Client: The target is a bacterial nucleotidyl transferase domain-containing protein, possibly one domain of it: MIALILAAGYATRLYPLTRDTPKPLLPVQGNRTILDLLIDRLEVLEEITEILIVTNDRFFHAFEQWHRQYSGPKPIRILNDGTSSPEGRLGAIGDIQFVIGREQLQEDLLVLAGDNVLGFGLEGYLNYFHKVGTDCILVRTVDDIEELQSVGVAELDAQRRVLSLEEKPQSPKTNIGVFALYIYKRSTLPLFSRYLAEGGNPDAPSYFPEWLHSRQEMRAYYTEGTIDDVGTPEAYAQMRARLGNTQEEQG

The starting design is a 65-residue minibinder: QSELEFYESLLKANEEMYEEMVEAHEEKKARGEATEEDEEEFEELRDDFEEAYSVWKRAYDRLAQ

Structure prediction before any mutation:
Amino acid sequence: MIALILAAGYATRLYPLTRDTPKPLLPVQGNRTILDLLIDRLEVLEEITEILIVTNDRFFHAFEQWHRQYSGPKPIRILNDGTSSPEGRLGAIGDIQFVIGREQLQEDLLVLAGDNVLGFGLEGYLNYFHKVGTDCILVRTVDDIEELQSVGVAELDAQRRVLSLEEKPQSPKTNIGVFALYIYKRSTLPLFSRYLAEGGNPDAPSYFPEWLHSRQEMRAYYTEGTIDDVGTPEAYAQMRARLGNTQEEQG
Amino acid sequence: QSELEFYESLLKANEEMYEEMVEAHEEKKARGEATEEDEEEFEELRDDFEEAYSVWKRAYDRLAQ
């Protein structure tokens, strides 16, 4: 299985932090970055044989500098999508297809957003993928309606099959939030180019599973842990306070 | 405390960056090159800097008590 970290987003305005620093490289636990914490989650997974990080030309040098300090056992490669402005962006799905094509990927693919902090390990999710044998989305129960309006929202049956998925709904149908952590079968990878050729929206990563679930079975994995987006100064400060009060090892 | 020093440095960097952006915007206005869109973008940037500063200041003050 290959892990792909999506890191080609143009910076959120978290001044002064994001002037010259892409969000995955923001320090959230002392000097440790969001990306460092994501790599920790991937390094313990024997099935993950390589980690790919896709970024843009604006931030490629920053990720290369981070990569020079990396000393872990898994091969990591930084890929440049060739874009240099928000107007020229490929979108998350465009970046996934760029990597699939450039690397000629023929393996099961774990796709992660590069800007989230995970309060759980990924072994259970990988085990679930192998148990159900379908493409998978990751979900959690979300009680706050404003949060539901800002993420994907899914309907599931009793076997956790995806019945519907809607990105950022004004009127959420359920309290089941979908997060940017996907597992795709190797046989699914050719469908990314088809989705784009049909004029599918490339921007949000959830638009592909929103299109895919009506064409082939997808199943949802419930996480018991937290998924934190550092999208505001307050969220960032809260994250630093929380991580400053915990040990580096997460249970 | 290293976290206190982190926020102290962040507050200083925020003030310096804001001053630079104000100066650059005022120079553009003085040249007669600032559009209505440039003024709107600057107001949004100012609001972003002020929001961030207030959050960093609260975090700093909580640690410095």

Where do they meet?

Consultant: Two binder helices lie across a target loop carrying R13, Y15, P16, L17 and R19, and a target helix carrying P233, Y236 and R240. The binder's F6, L10, M17, F49 and W56 supply much of the packing, while its E3, E20, E44 and D48 form salt bridges with the arginines. Every structure and outcome here comes from prediction, and nothing is measured.

Client: What does the first candidate, F6Y/A59V, do?

Consultant: It is predicted to improve binding and becomes the current lead, so both mutations carry forward. F6, on the binder's first helix, rests against the target's Y236 and R240. Tyrosine keeps the R240 contact and hydrogen-bonds to Y236. V59, on the second helix, only grazes the target's A237. The new bond is a plausible explanation, though the pair shares the credit.

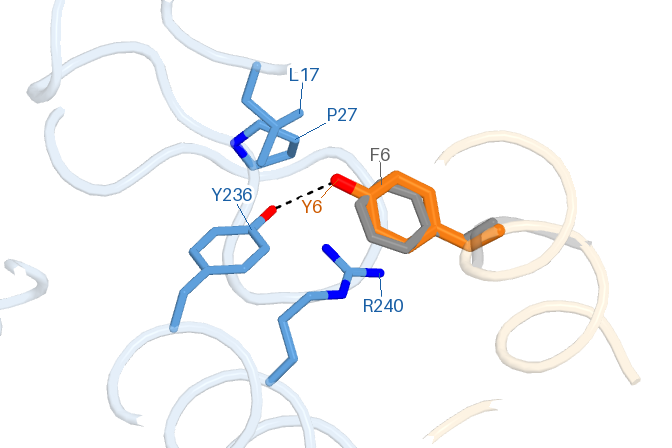
F6Y near the target's Y236 and R240, with the old side chain gray, the new one orange and target residues blue. The close-ups each come from a single predicted structure, whose polar contacts are dashed; some don't hold up in repeat predictions, and the text doesn't count them.

Client: How about L10A/F49Y?

Consultant: That is predicted to be severely damaging. In the current lead, L10 covers the target's P16 and L17, and F49 leans on its Y15. The candidate has no reliable placement. Alanine may leave a gap, or the added hydroxyl may be awkward to bury.

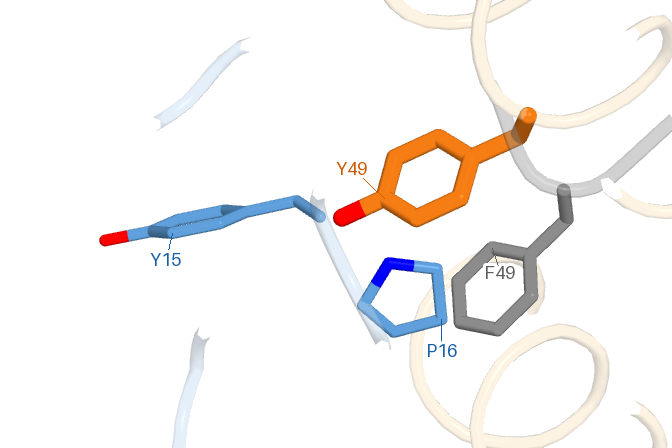
F49Y beside the target's Y15 and P16.

Client: And Y6N/D48T?

Consultant: Binding is predicted to be greatly impaired. N6 still meets the target's R240 but loses the hydrogen bond to Y236. On the second helix, T48 gives up aspartate's salt bridge to the target's R13 and its packing against Y15. The binder's W56 also loses a hydrogen bond to the target's backbone, so several losses could contribute.

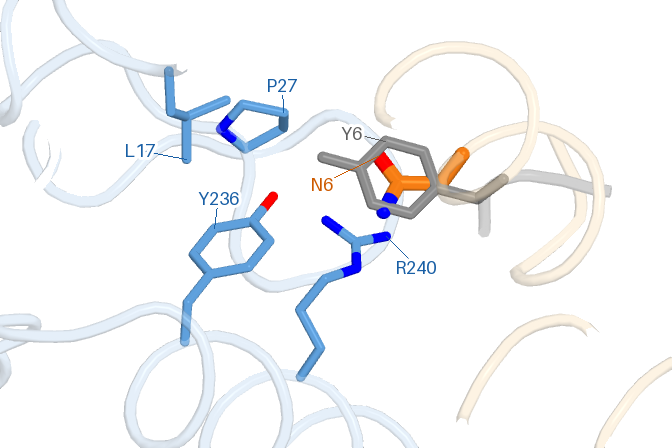
Y6N among the target's L17, P27, Y236 and R240.

Client: What happens with Y6R/R58K?

Consultant: This pair is predicted to be highly damaging. R6 hydrogen-bonds to the target's N31 and G30 backbone, but drops the Y236 bond and brings positive charge near R240. K58 lacks the salt bridge that R58 makes with the target's E234. Repulsion and the lost bonds probably outweigh the gains.

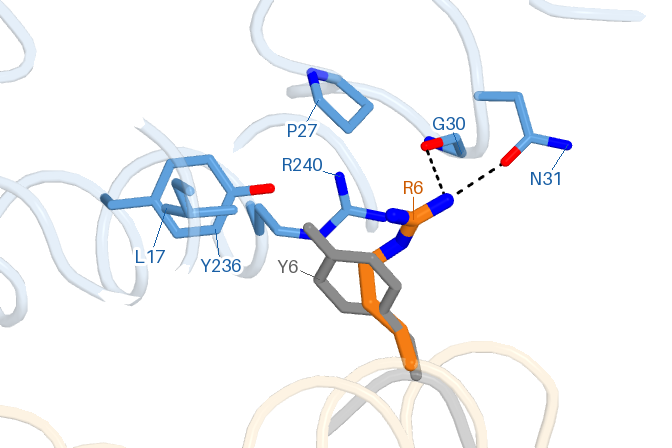
Y6R with the target's G30, N31, Y236 and R240.

Client: What about E20V/R58Y?

Consultant: It is predicted to impair binding sharply. The mutations remove a salt bridge from each binder helix, one to the target's R19 and one to its E234. Uncharged replacements cannot form those pairs, which may be why no dependable binding position emerges.

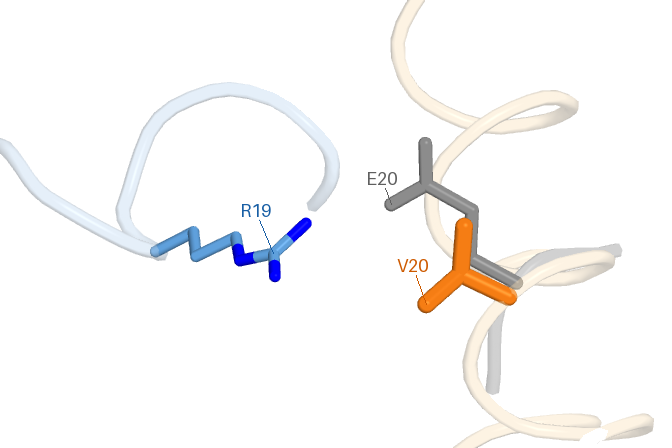
E20V near the target's R19, with the candidate laid onto the current lead's pose.

Client: How does Y6W/L45I fare?

Consultant: It is predicted to be tolerated, with essentially no change, so the current lead stays. W6 retains a hydrogen bond to the target's Y236 and lies against L17, P27 and R240. I45 contacts the target's Y15 as leucine does, and the binder's E41 gains a salt bridge to the target's R13. Position 6 seems to accept a larger ring that can still hydrogen-bond.

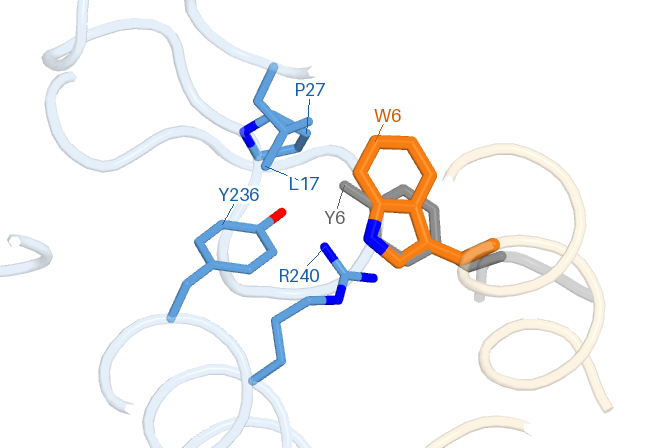
Y6W among the target's L17, P27, Y236 and R240.

Client: And S2Q/E3T, near the binder's N-terminus?

Consultant: That is predicted to be very damaging. Position 2 has no lasting target contact either way, whereas T3 replaces a salt bridge to the target's R240 with a glancing touch. Farther off, the binder's L10 and A13 leave the target's P16 as F49 reaches it, and the binder's D48 loses its salt bridge. E3 may help hold the helix in register, though it is not changed alone.

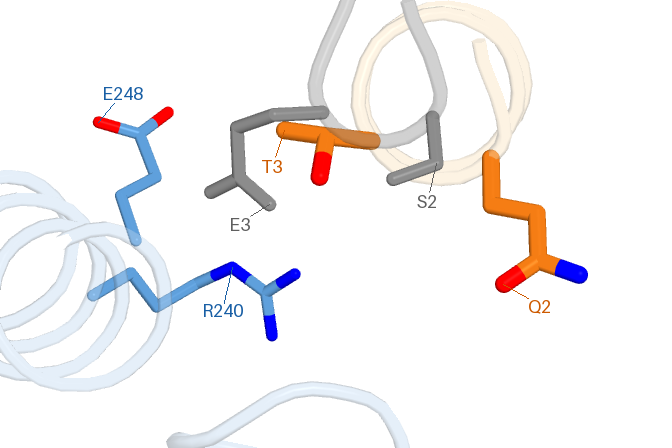
S2Q/E3T with the target's R240 and E248.

Client: What is the verdict on L45M/E51L?

Consultant: Predicted binding is about the same, so the pair is tolerated but not kept. M45 only brushes the target's Y15, and L51 loses glutamate's contact with the target's P233. Neither of the original contacts appears essential at full strength.

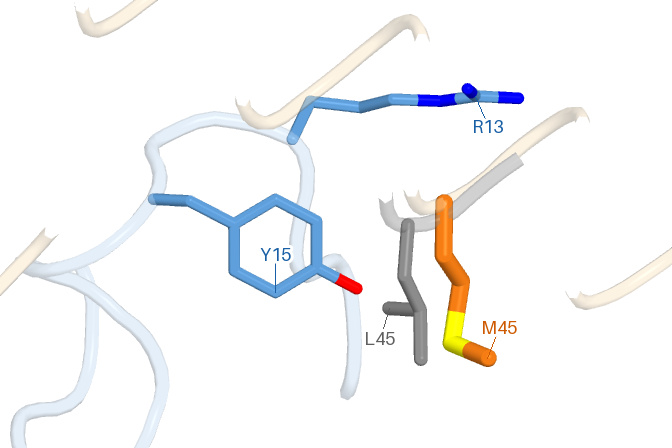
L45M beside the target's R13 and Y15.

Client: What about M17H/E51W?

Consultant: The prediction is that it badly impairs binding. The binder adopts a different pose, with W51 against the target's L156, A158, R160 and Y222. H17 holds no stable contact, whereas methionine spans the target's Y15, P16 and R19. The new packing apparently fails to make up for the original arrangement.

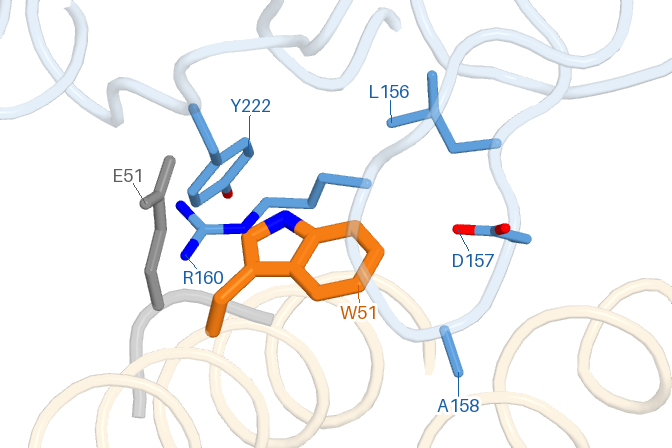
E51W near the target's L156, A158, R160 and Y222, with the current lead laid onto the candidate's pose.

Client: And Y6E/V55T?

Consultant: It is predicted to be strongly damaging, and its placement is uncertain. E6 removes the ring beside the target's Y236 and R240, and an acid near that arginine seems to be no substitute. T55 puts a hydroxyl where valine rests against the target's P233 and E234, which could also weaken packing.

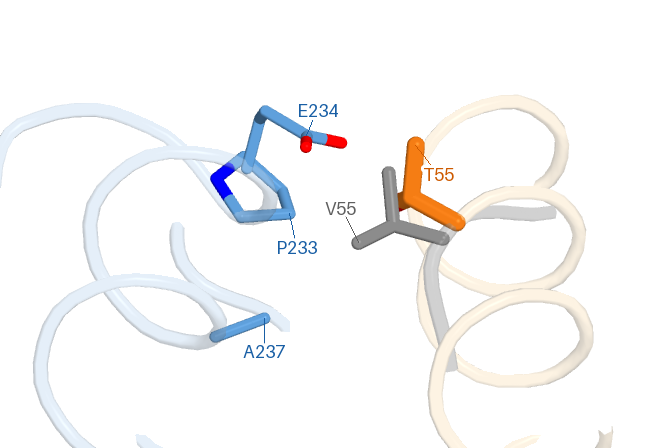
V55T near the target's P233, E234 and A237, with the candidate laid onto the current lead's pose.

Client: What does M17Q/W56F do?

Consultant: This pair is predicted to be advantageous, and both mutations join the current lead. Q17 keeps methionine's contacts with the target's P16 and R19, leaves Y15, and adds a hydrogen bond to the P16 backbone. F56 gives up tryptophan's bond to the target's Y15 backbone but touches P16 as well as P233 and Y236.

Elsewhere, the binder's Y6 gains packing against the target's Y236, while the binder's L10, A13 and D48 shed loop contacts. An amide plausibly suits the loop's exposed backbone, and a phenyl ring suits the prolines, but their contributions cannot be separated.

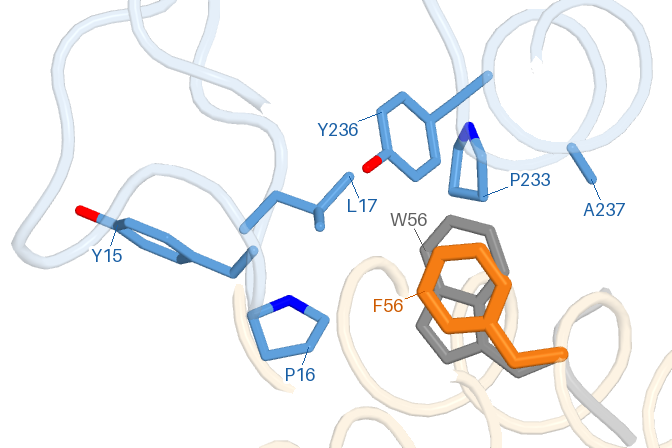
W56F among the target's Y15, P16, P233 and Y236.

Client: How about E20K/A52R?

Consultant: It is predicted to impair binding severely. K20 reverses the charge facing the target's R19 and loses that salt bridge. Alanine at 52 touches just the target's P233, while arginine also reaches L14, Y15 and P16. The binder's E44 and L45 lose their hold on the target's R13, suggesting that the added bulk disturbs the fit.

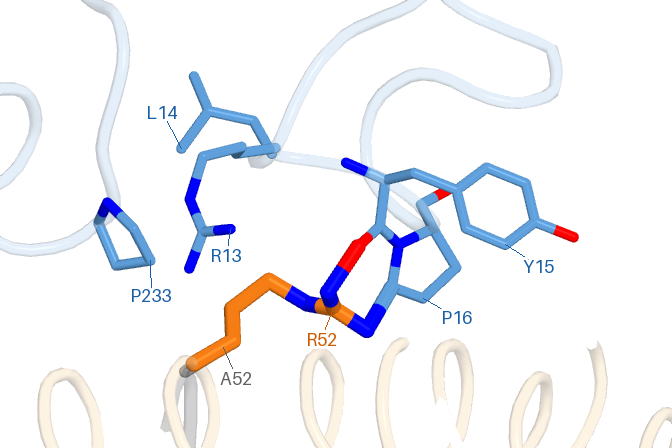
A52R with the target's L14, Y15, P16 and P233.

Client: And L10E/F56M?

Consultant: That candidate is predicted to be deeply damaging, with no trustworthy pose. E10 puts a charge where leucine meets the target's nonpolar L17. M56 substitutes a flexible chain for the ring between the target's P16, P233 and Y236. Either could undermine the hydrophobic center.

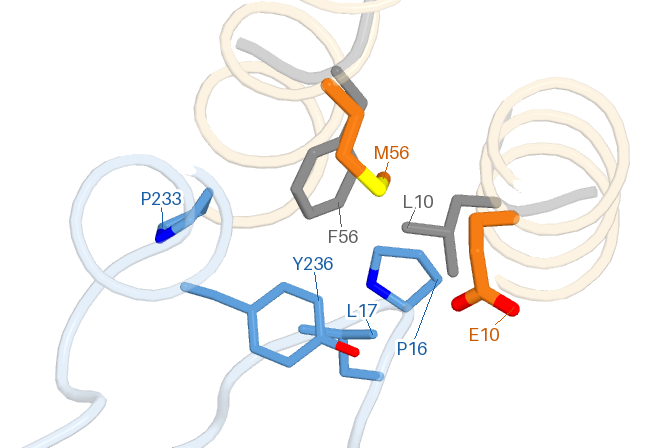
L10E/F56M near the target's P16, L17, P233 and Y236, with the candidate laid onto the current lead's pose.

Client: What comes of N14D/E44K?

Consultant: A large impairment of binding is predicted. D14 stays against the target's P16, as asparagine does, but K44 loses the salt bridge to the target's R13. The binder's Q17 also loses its backbone hydrogen bond, although M21 picks up the target's Y15. Charge reversal is a likely cost, and an acid against proline may be another.

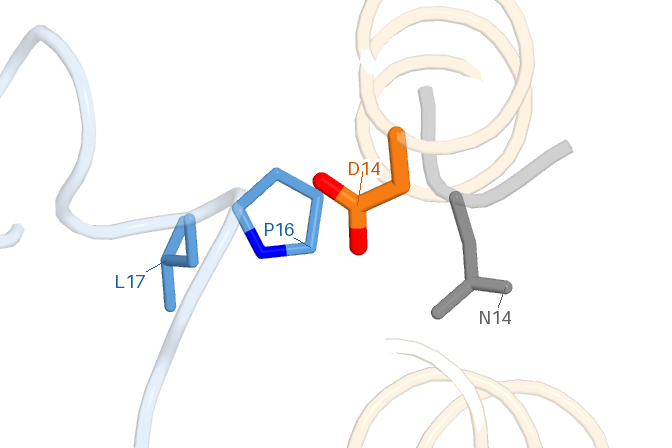
N14D beside the target's P16 and L17.

Client: What about Q17D/F49I?

Consultant: It is predicted to be damaging, though less drastically. D17 gains a salt bridge to the target's R19 but forfeits glutamine's bond and packing with P16. I49 just skims the target's Y15, where phenylalanine covers both Y15 and P16. The binder's E44 loses its bridge too, so the new charge pair seems a poor trade.

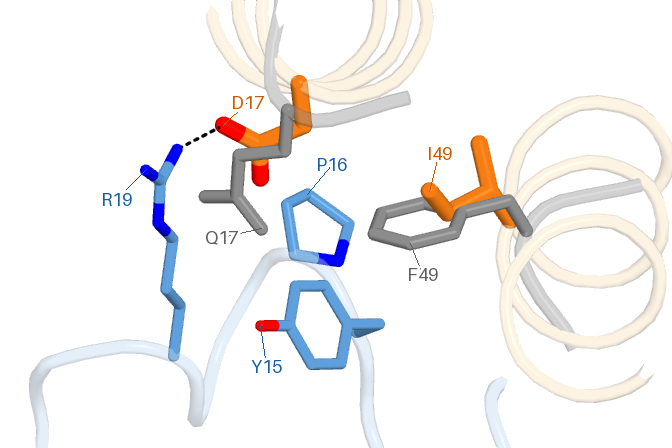
Q17D/F49I with the target's Y15, P16 and R19.

Client: And E44V/L45F?

Consultant: This is predicted to impair binding. V44 cannot form glutamate's salt bridge to the target's R13, and F45 keeps the target's Y15 but loses R13. The binder's F56 also slips off the target's P16. A looser grip on the loop is the probable cause.

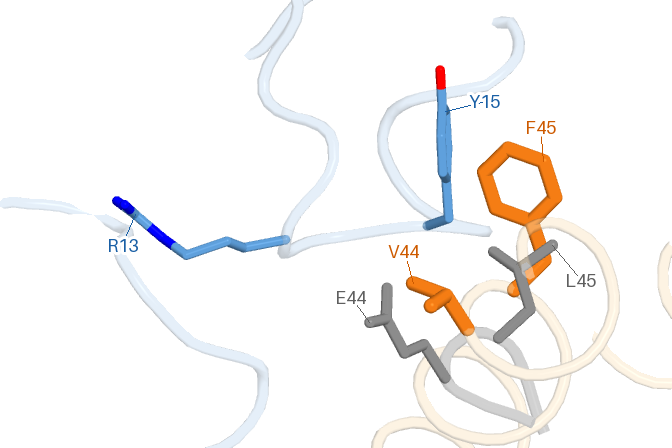
E44V/L45F beside the target's R13 and Y15.

Client: How does L10F/A52E come out?

Consultant: It is predicted to be heavily damaging. F10 still meets the target's L17, and E52 keeps the target's P233 while adding a hydrogen bond to its Y15 backbone. However, the binder shifts, and its E20 and E44 lose their salt bridges. The larger side chains may push the helices out of position.

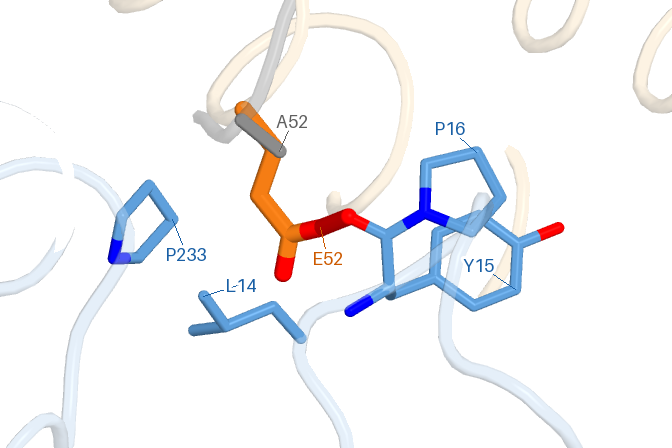
A52E among the target's L14, Y15, P16 and P233.

Client: What about E3K/A13I?

Consultant: Binding is predicted to be greatly impaired. K3 loses the salt bridge to the target's R240. The binder sits differently, with I13 against the target's L90 and F98, whereas alanine lightly touches its P16. Charge repulsion, extra bulk or both could explain the move.

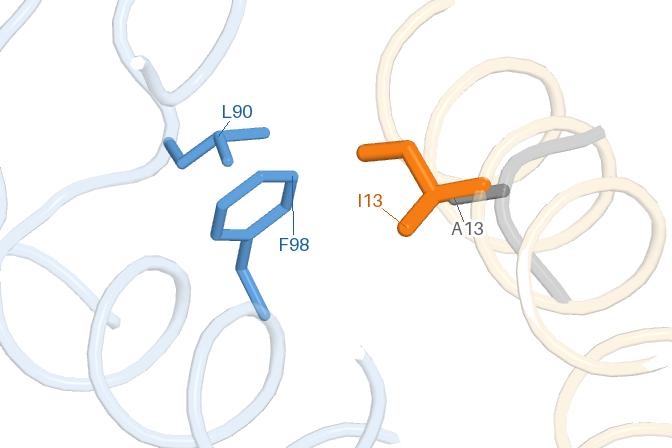
A13I near the target's L90 and F98, with the current lead laid onto the candidate's pose.

Client: Which design is best overall?

Consultant: The one carrying F6Y/M17Q/W56F/A59V, which is predicted to bind far better than the starting design and has a confidently modelled interface: QSELEYYESLLKANEEQYEEMVEAHEEKKARGEATEEDEEEFEELRDDFEEAYSVFKRVYDRLAQ

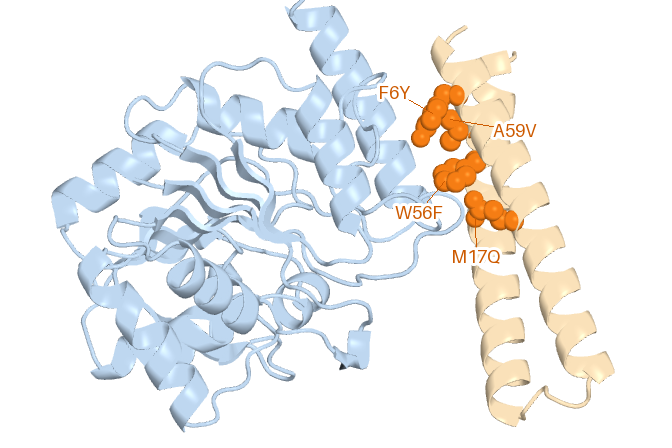
The whole final complex, with the target pale blue, the binder pale orange and side chains that differ from the start as orange spheres.

Client: So what does this target want from a binder?

Consultant: The predictions favor a snug nonpolar center edged with complementary charges. On the binder, that means a hydrogen-bonding aromatic at 6, tyrosine or tryptophan, facing the target's Y236 and R240. Leucine at 10 and phenylalanines at 49 and 56 cover the target's Y15, P16, L17 and P233, while glutamine at 17 bonds to the loop's backbone. A small alanine at 52 and valine at 55 fit against the target's P233.

Around the edge, the favored design pairs the binder's E3 with the target's R240, E20 with R19, E41 and E44 with R13, and R58 with E234. Binder positions 45 and 51 allow some latitude among aliphatic side chains.

Because the mutations come in pairs, each single-position lesson is an inference. Still, the predictions argue against removing or reversing the edge charges, losing the rings at 6, 49 or 56, putting charge into the center, and adding bulk at 13 or 52. They favor keeping the overall fit over gaining a contact that displaces it.